# Minibinder substitutions against ribosomal protein eL33

The target was large ribosomal subunit protein eL33 from the TACK group.

Target sequence: MAMVVGKVLSFRLGLNRRYPKELLVKLGERESDVAKLVGKEVVVEDSHGNKYVGKVLKPHGKSGVAVVRFRKDLPGHVIGLDVKVLD

Starting binder sequence: QPPEMSVEQGKEVMRELIKLYENDDDIEVELARGAYRFQREQFGGTDDPEAQELLRRLREAVEKVARNQ

Backbone model:
């Protein structure tokens, strides 16, 4: 049984800059689901077998979405893919 | 040139984003605007009418977030 399965929602974009390593990821249904995961690592695997590892930074809103910082720039095709939390 | 994700995956993502921005009051506006801009870039030219409607709803949800700041 998978521990936590989330979903990549978007890249973080600023007014005049991109943050290609920071993404919005749905990790639960409420802020407390995210708060307990801050500092934990996550992984996204694409259909080509590439794995991207990131860390949960902070909640984004109160509905279970987090800002996650990845170690490398992620390609756009990761949007919509499942995310697993590494415990 | 194919999009980076399928229209069906994009619609799923937009539904989640709309739900978030319509129902939550603790949103960093810059992040919400970025999420909308990315979806607009991927699907703004689509001929899928549901995707166009979701883009419209997402824009409205993000504008609401911005007004509440």
């Amino acid at each position: 049984m998978a521990m936590v399965v989330g979903k990549v929602l978007s890249f973080r974009l600023g007014l005049n800059r991109r943050y290609p390593k920071e993404l919005l990821v749905k990790l639960g249904e409420r802020e407390s689901d995210v708060a307990k995961l801050v500092g934990k690592e996550v992984v996204v695997e694409d259909s080509h077998g590439n794995k991207y590892v990131g860390k949960v930074l902070k909640p984004h809103g109160k509905s279970g979405v987090a800002v996650v910082r990845f170690r490398k720039d992620l390609p756009g095709h990761v949007i919509g893919l499942d995310v697993k939390v590494l415990d | 040139q194919p999009p980076e994700m399928s229209v069906e995956q994009g619609k799923e993502v937009m539904r989640e984003l709309i739900k978030l921005y319509e129902n939550d009051d603790d949103i960093e506006v810059e992040l919400a605007r970025g999420a909308y801009r990315f979806q607009r870039e991927q699907f703004g030219g689509t001929d899928d009418p549901e995707a166009q409607e979701l883009l419209r709803r997402l824009r409205e949800a993000v504008e609401k977030v911005a007004r509440n700041q």

All structures and binding effects reported here were predicted, not measured.

## The first two helices and adjoining loops

Design 1 changed the binder's leucine 17 to alanine, glutamate 30 to lysine and phenylalanine 38 to glutamine. It was predicted to bind less tightly than its parent, the starting sequence. Neither could be placed reliably on the target, so contacts offered no explanation.

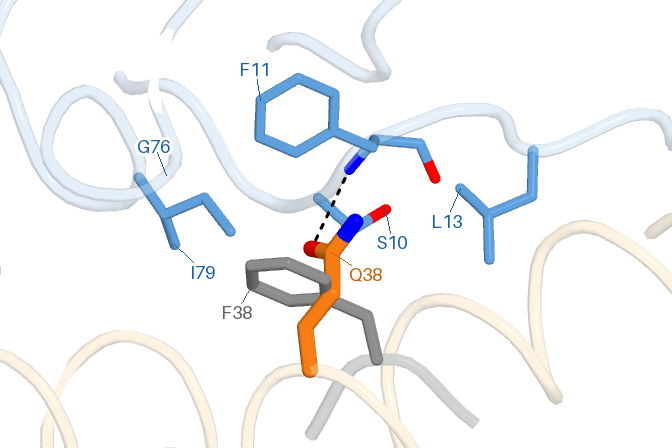
Phenylalanine 38 to glutamine with target Phe11, Leu13 and Ile79, showing the old side chain in gray, the new one in orange and target residues in blue. Here and below, any dashes link polar atoms that lie close in one sampled model; the discussion ignores those that don't recur across predictions.

Glutamate 4 to arginine, leucine 20 to aspartate and glutamate 28 to lysine were together expected to lower affinity. These substitutions altered charge in helix 1 and two loops, but the binding mode remained uncertain.

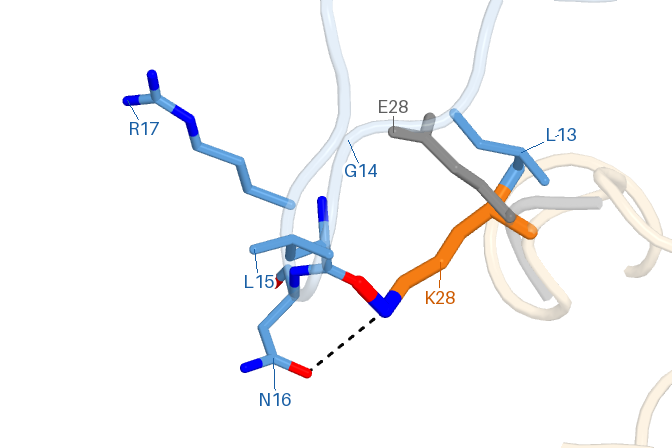
Glutamate 28 to lysine with target Leu13 through Arg17, the old binder superimposed on the new pose.

Design 3 combined aspartate 24 to glutamate, glutamate 28 to aspartate and glutamine 39 to lysine, and bound worse than the parent in the model. Resizing two loop acids and adding a positive charge to helix 2 produced no defined interface.

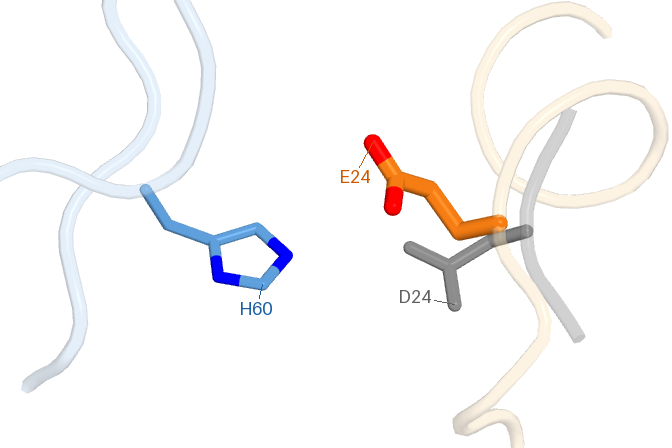
Aspartate 24 to glutamate with target His60, the old binder superimposed on the new pose.

For glutamate 16 to lysine, glycine 34 to proline and phenylalanine 38 to valine, predicted affinity diminished. Proline may have disrupted helix 2, although no dependable complex was available to support this.

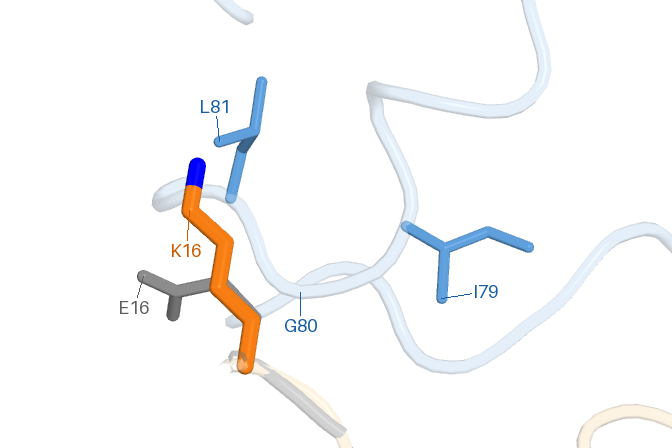
Glutamate 16 to lysine with target Ile79, Gly80 and Leu81, the old binder superimposed on the new pose.

In design 5, leucine 31 to glutamate and threonine 46 to serine were predicted to strengthen binding greatly, and a defined pose emerged. On helix 2, Glu31 packed against target Leu24 and His60 and hydrogen-bonded to the histidine, which a leucine side chain cannot do. Ser46 lay in a loop without persistent target contact, making Glu31 the likelier contributor, though neither was tested alone. This design became the parent.

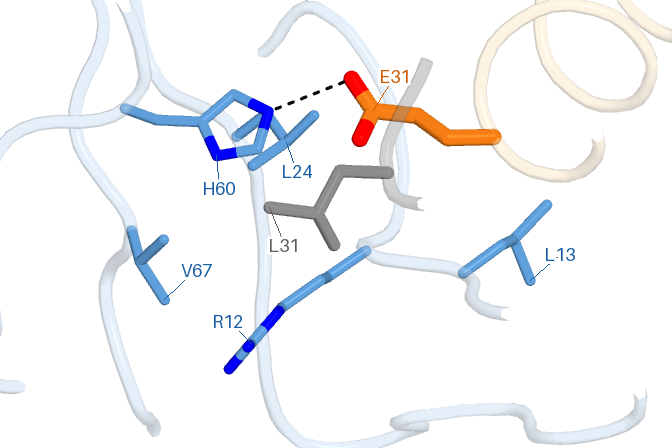
Leucine 31 to glutamate with target Arg12, Leu13, Leu24 and His60.

With proline 2 to methionine, lysine 19 to arginine and glutamate 31 to serine, the binder was modelled to bind about as tightly. Ser31 gave up target Leu24 and His60 but hydrogen-bonded to the backbone of target Leu13. Arg19 lost the lysine's salt bridge to target Glu29, while binder Glu28 gained one to target Arg12. These exchanges may have balanced out, and the parent was kept.

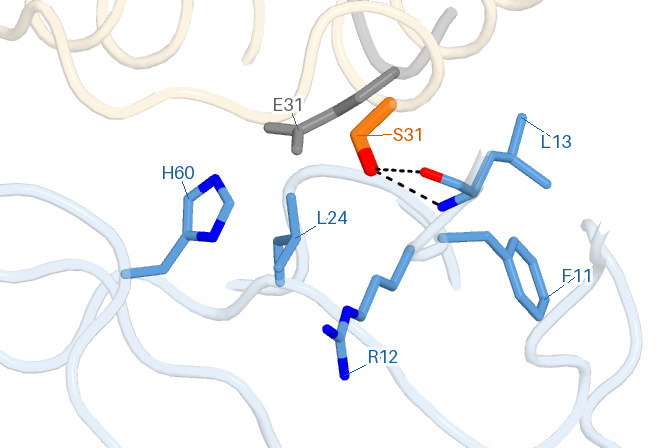
Glutamate 31 to serine with target Arg12, Leu13, Leu24 and His60.

## The amino terminus and the helical faces

Design 7, carrying glutamine 1 to histidine and leucine 20 to valine, was predicted to bind less tightly than the parent. Leu20 in helix 1 had packed against target Val65, whereas the shorter valine only grazed Val65 and Ser63. Binder Glu16 also stopped packing against target Lys26. Position 1 lost only a marginal contact, so poorer hydrophobic reach was the more plausible cause.

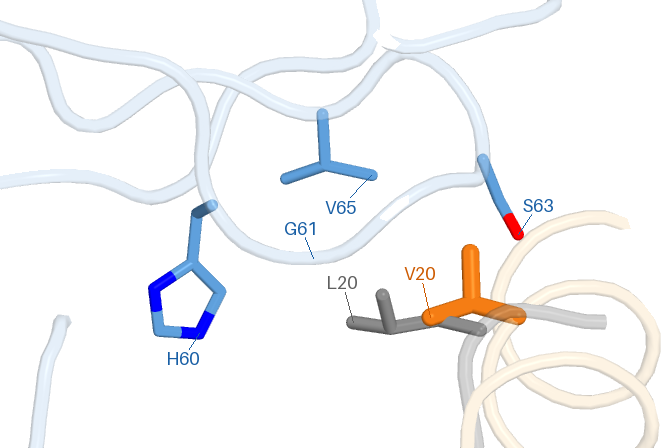
Leucine 20 to valine with target His60, Ser63 and Val65.

Leucine 20 to phenylalanine with alanine 35 to arginine was expected to lower affinity sharply. The original residues had rested against target Val65 and brushed target Ser10, respectively, but the variant had no reliable placement. Either larger side chain could have crowded the interface.

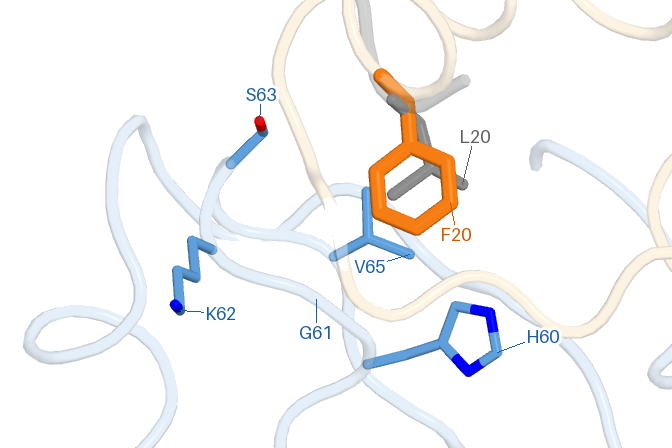
Leucine 20 to phenylalanine with target His60 through Ser63 and Val65.

Design 9 changed glutamine 1 to aspartate, proline 3 to glutamate and phenylalanine 38 to glutamine, and its computed binding was worse than the parent's. Glu3 gained hydrogen bonds to target His48 and His77, yet these did not rescue the design. Gln38 still met target Ile79, but its polar amide probably suited that hydrophobic side chain less well than the aromatic ring had.

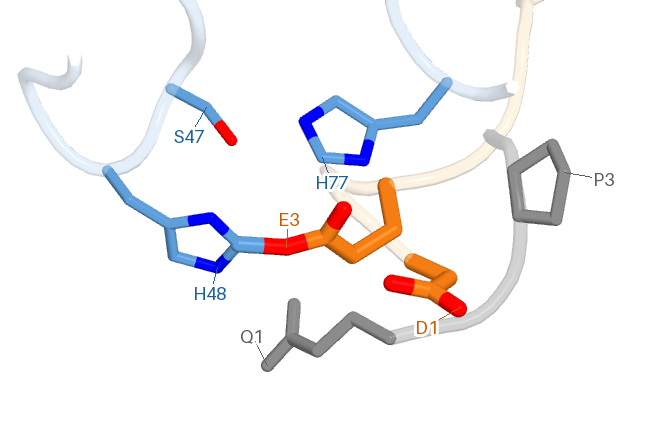
Proline 3 to glutamate and glutamine 1 to aspartate with target Ser47, His48 and His77, the old binder superimposed on the new pose.

For leucine 17 to valine, glutamate 28 to arginine and phenylalanine 38 to isoleucine, predicted affinity fell steeply and the pose became uncertain. In the parent, Leu17 had packed against target Leu9, Phe38 against target Ile79, and Glu28 had skimmed the target's Leu13–Leu15 loop. Altered hydrophobic shape or the charge reversal could have been responsible.

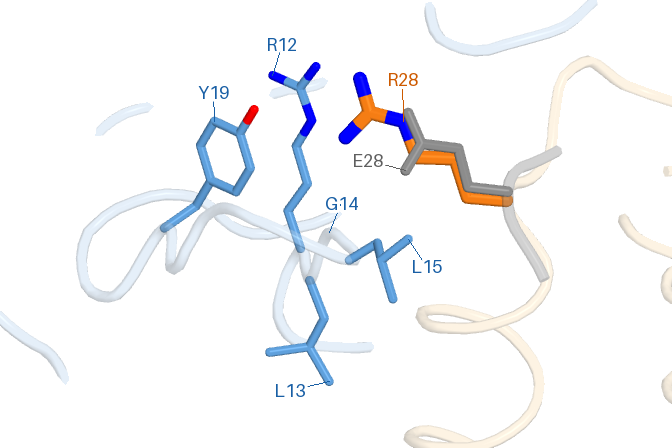
Glutamate 28 to arginine with target Arg12 through Leu15 and Tyr19.

Glutamine 1 to histidine with glutamate 16 to aspartate was predicted to leave binding essentially unchanged. The shorter acid preserved the packing on target Leu9 and Lys26 and the salt bridge to Lys26. The apparent tolerance of His1 also pointed to Val20 as the liability in design 7. Neither substitution was adopted here.

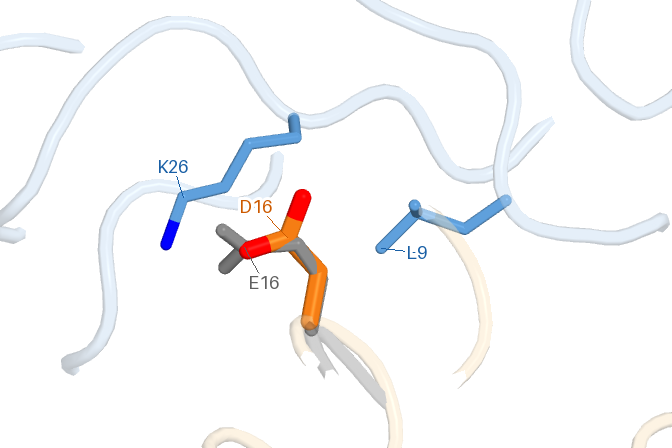
Glutamate 16 to aspartate with target Leu9 and Lys26.

With leucine 17 to tyrosine and glycine 34 to tryptophan, the binder was expected to bind far less tightly, and no credible pose remained. Gly34 had lightly touched target Leu13, possibly leaving no room for an indole ring. Tyrosine also added bulk where Leu17 had met target Leu9.

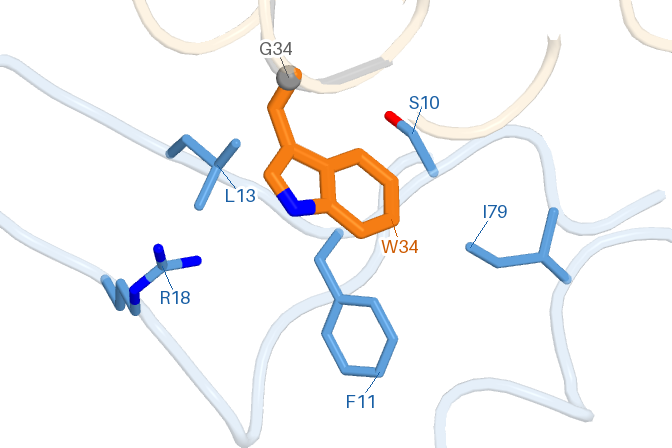
Glycine 34 to tryptophan with target Ser10, Phe11, Leu13 and Ile79, the variant superimposed on the parent's pose.

## The interhelical loop and flanking contacts

Design 13 paired glutamate 16 to aspartate with glutamate 28 to proline and was predicted to bind more tightly than the parent. Asp16 again preserved the glutamate's contacts, while Pro28 made only glancing contact with target Leu13 and His60. Binder Glu30 gained packing on target Gly14, and binder Glu12 lost it on target Lys7. Because Asp16 had appeared neutral in design 11, proline may have helped by stiffening the loop before helix 2. Both substitutions were carried forward.

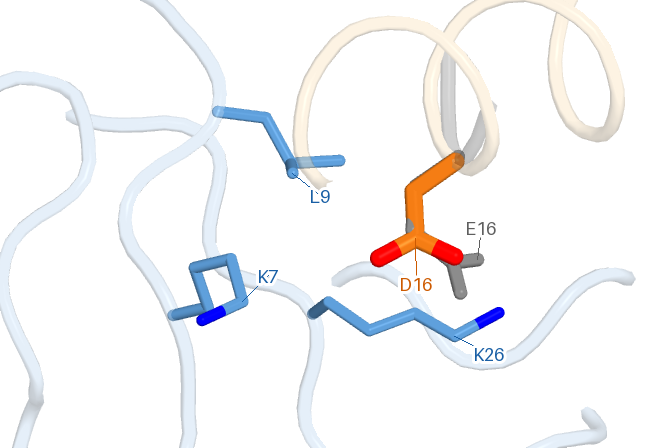
Glutamate 16 to aspartate with target Lys7, Leu9 and Lys26.

Aspartate 16 to leucine with glutamate 31 to aspartate was expected to reduce affinity greatly. Leu16 kept the packing but could not form the salt bridge to target Lys26. Asp31 left target Leu24 and His60, instead pairing with target Arg12 and hydrogen-bonding to the Leu13 backbone. Since design 6 had tolerated losing His60, the missing charge at position 16 was a plausible cause.

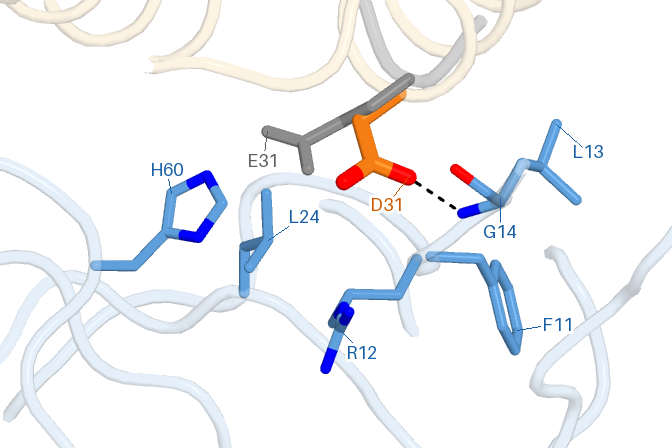
Glutamate 31 to aspartate with target Arg12, Leu13, Leu24 and His60.

Design 15 changed leucine 17 to alanine and glutamate 31 to asparagine, and bound far worse than the parent in the model. It shortened the side chains that had met target Leu9 and His60, and could no longer be positioned with confidence. The two effects could not be separated.

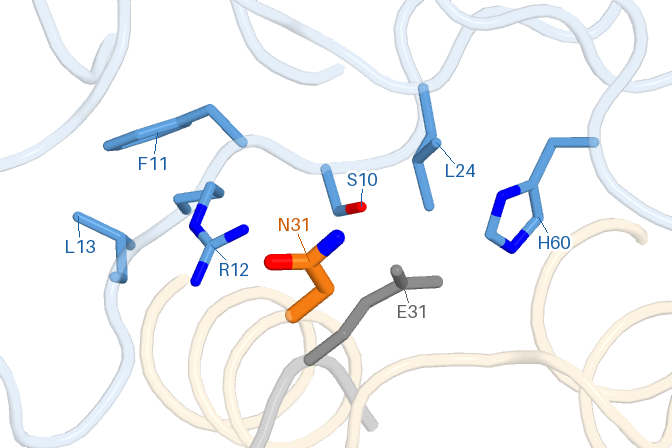
Glutamate 31 to asparagine with target Arg12, Leu13, Leu24 and His60.

For methionine 5 to leucine and glutamine 39 to phenylalanine, predicted affinity dropped markedly. Leu5 still packed on target Ile79, and Phe39 only brushed target Leu9 and Ile79. However, binder Glu30 and Glu31 lost their packing on target Gly14 and Leu13, respectively, suggesting that helix 2 sat less well against that loop.

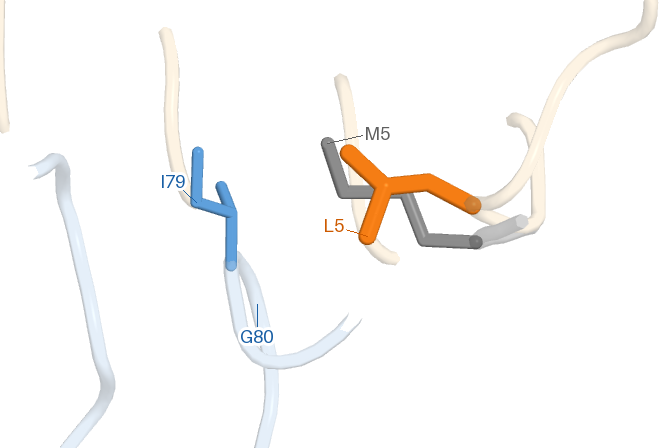
Methionine 5 to leucine with target Ile79 and Gly80.

Leucine 17 to asparagine with lysine 19 to arginine was predicted to weaken binding greatly. Arg19 retained the salt bridge to target Glu29, stayed near the like-charged Lys26 and added packing on target Ser63. Polar Asn17 made only slight contact with target Leu9, so lost hydrophobic packing was the likelier explanation.

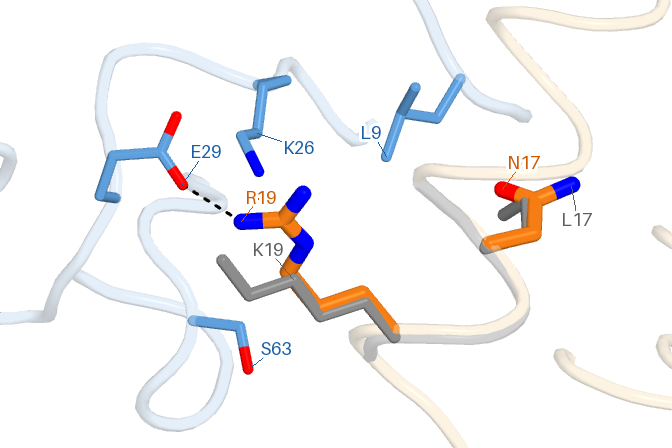
Lysine 19 to arginine and leucine 17 to asparagine with target Leu9, Lys26, Glu29 and Ser63.

## The interface periphery and helix 1

With glutamate 4 to leucine, aspartate 26 to glycine and arginine 40 to isoleucine, the binder was modelled to bind more tightly, and its pose shifted. Position 4 exchanged packing on target His77 for a light contact with Gly76, Gly26 grazed target Gly61 and Lys62, and Ile40 made no stable contact. Binder Pro3, Glu12 and Val13 gained packing on target Phe11, Ile79 and Ser10, respectively. Val13 left target Lys7 and Leu9, and Asp16 stopped packing on target Lys26. The gain probably arose from this repositioning, and all three substitutions entered the parent.

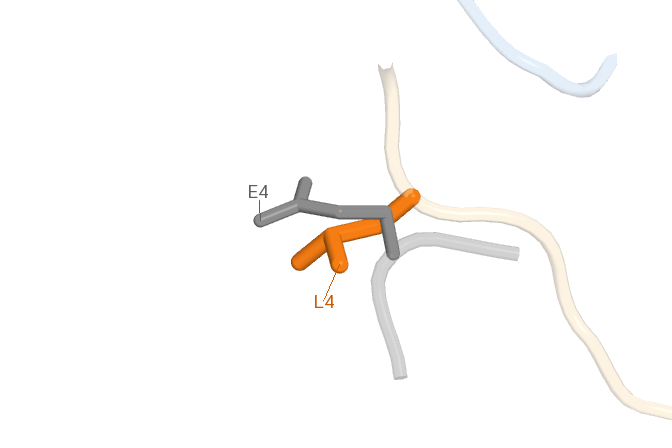
Glutamate 4 to leucine, the old binder superimposed on the new pose, with no target residue near enough to draw.

Design 19 combined glutamine 1 to histidine, leucine 20 to valine and glutamate 53 to alanine, and was predicted to bind less tightly than the parent. Val20 still packed on target Val65, and Ala53 in helix 3 stayed clear of the interface. Binder Pro3 gained target Pro75 and Gly76, but binder Met5 and Glu12 lost target Ile79. The result echoed design 7, although the contacts at position 20 did not explain it.

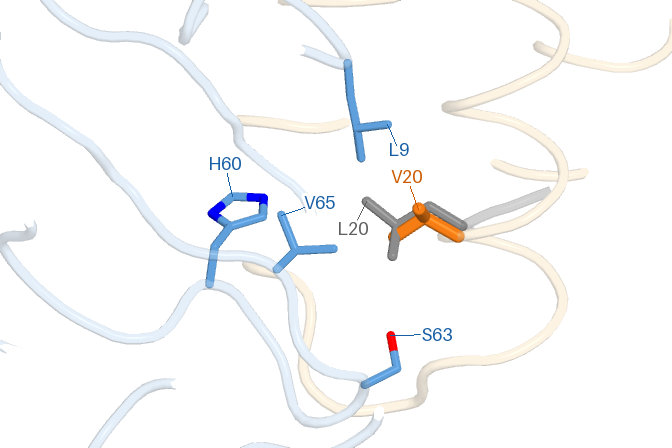
Leucine 20 to valine with target Leu9, His60, Ser63 and Val65.

## The complete interface

Design 18 was the best overall, with a confidently modelled interface and far stronger predicted binding than the start. It carried Leu4, Asp16, Gly26, Pro28, Glu31, Ile40 and Ser46.

Final binder sequence: QPPLMSVEQGKEVMRDLIKLYENDDGIPVEEARGAYRFQIEQFGGSDDPEAQELLRRLREAVEKVARNQ

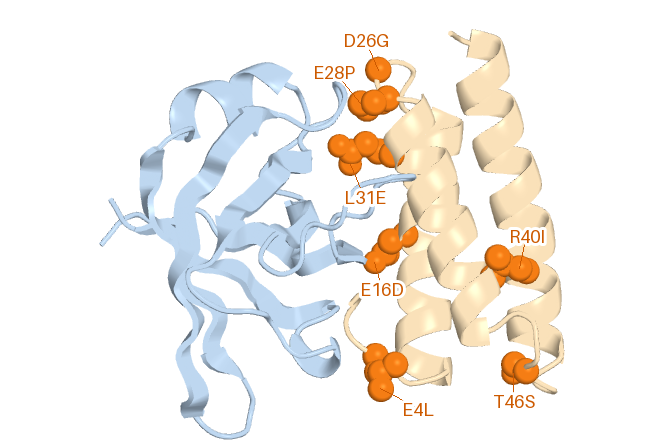
The final complex, with the target in pale blue, the binder in pale orange and side chains that differ from the start as orange spheres.

The predictions favored nonpolar binder residues on the target's hydrophobic surfaces: Pro3 and Met5 on Phe11, Met5 and Val13 on Ile79, Leu20 on Val65, and Ala35 and Phe38 on Leu13. They also favored acidic binder residues opposite the target's basic ones: Glu12 and Asp16 at Lys7, Asp25 at Lys62, and Glu31 at Arg12 beside His60. Binder Asp24 hydrogen-bonded to the target's Lys62–Ser63 loop, and the backbone of binder Glu30 to that of target Leu15. Position 16 accepted either acid, and serine was tolerated at 31 in one combination.

The predictions argued against replacing the binder's Leu17, Leu20 or Phe38, removing the acid at 16, or adding bulk at 34, 35 or 39. Leu17 was not among the final target contacts and may also have supported the fold. Because every design combined substitutions, these preferences remained inferences.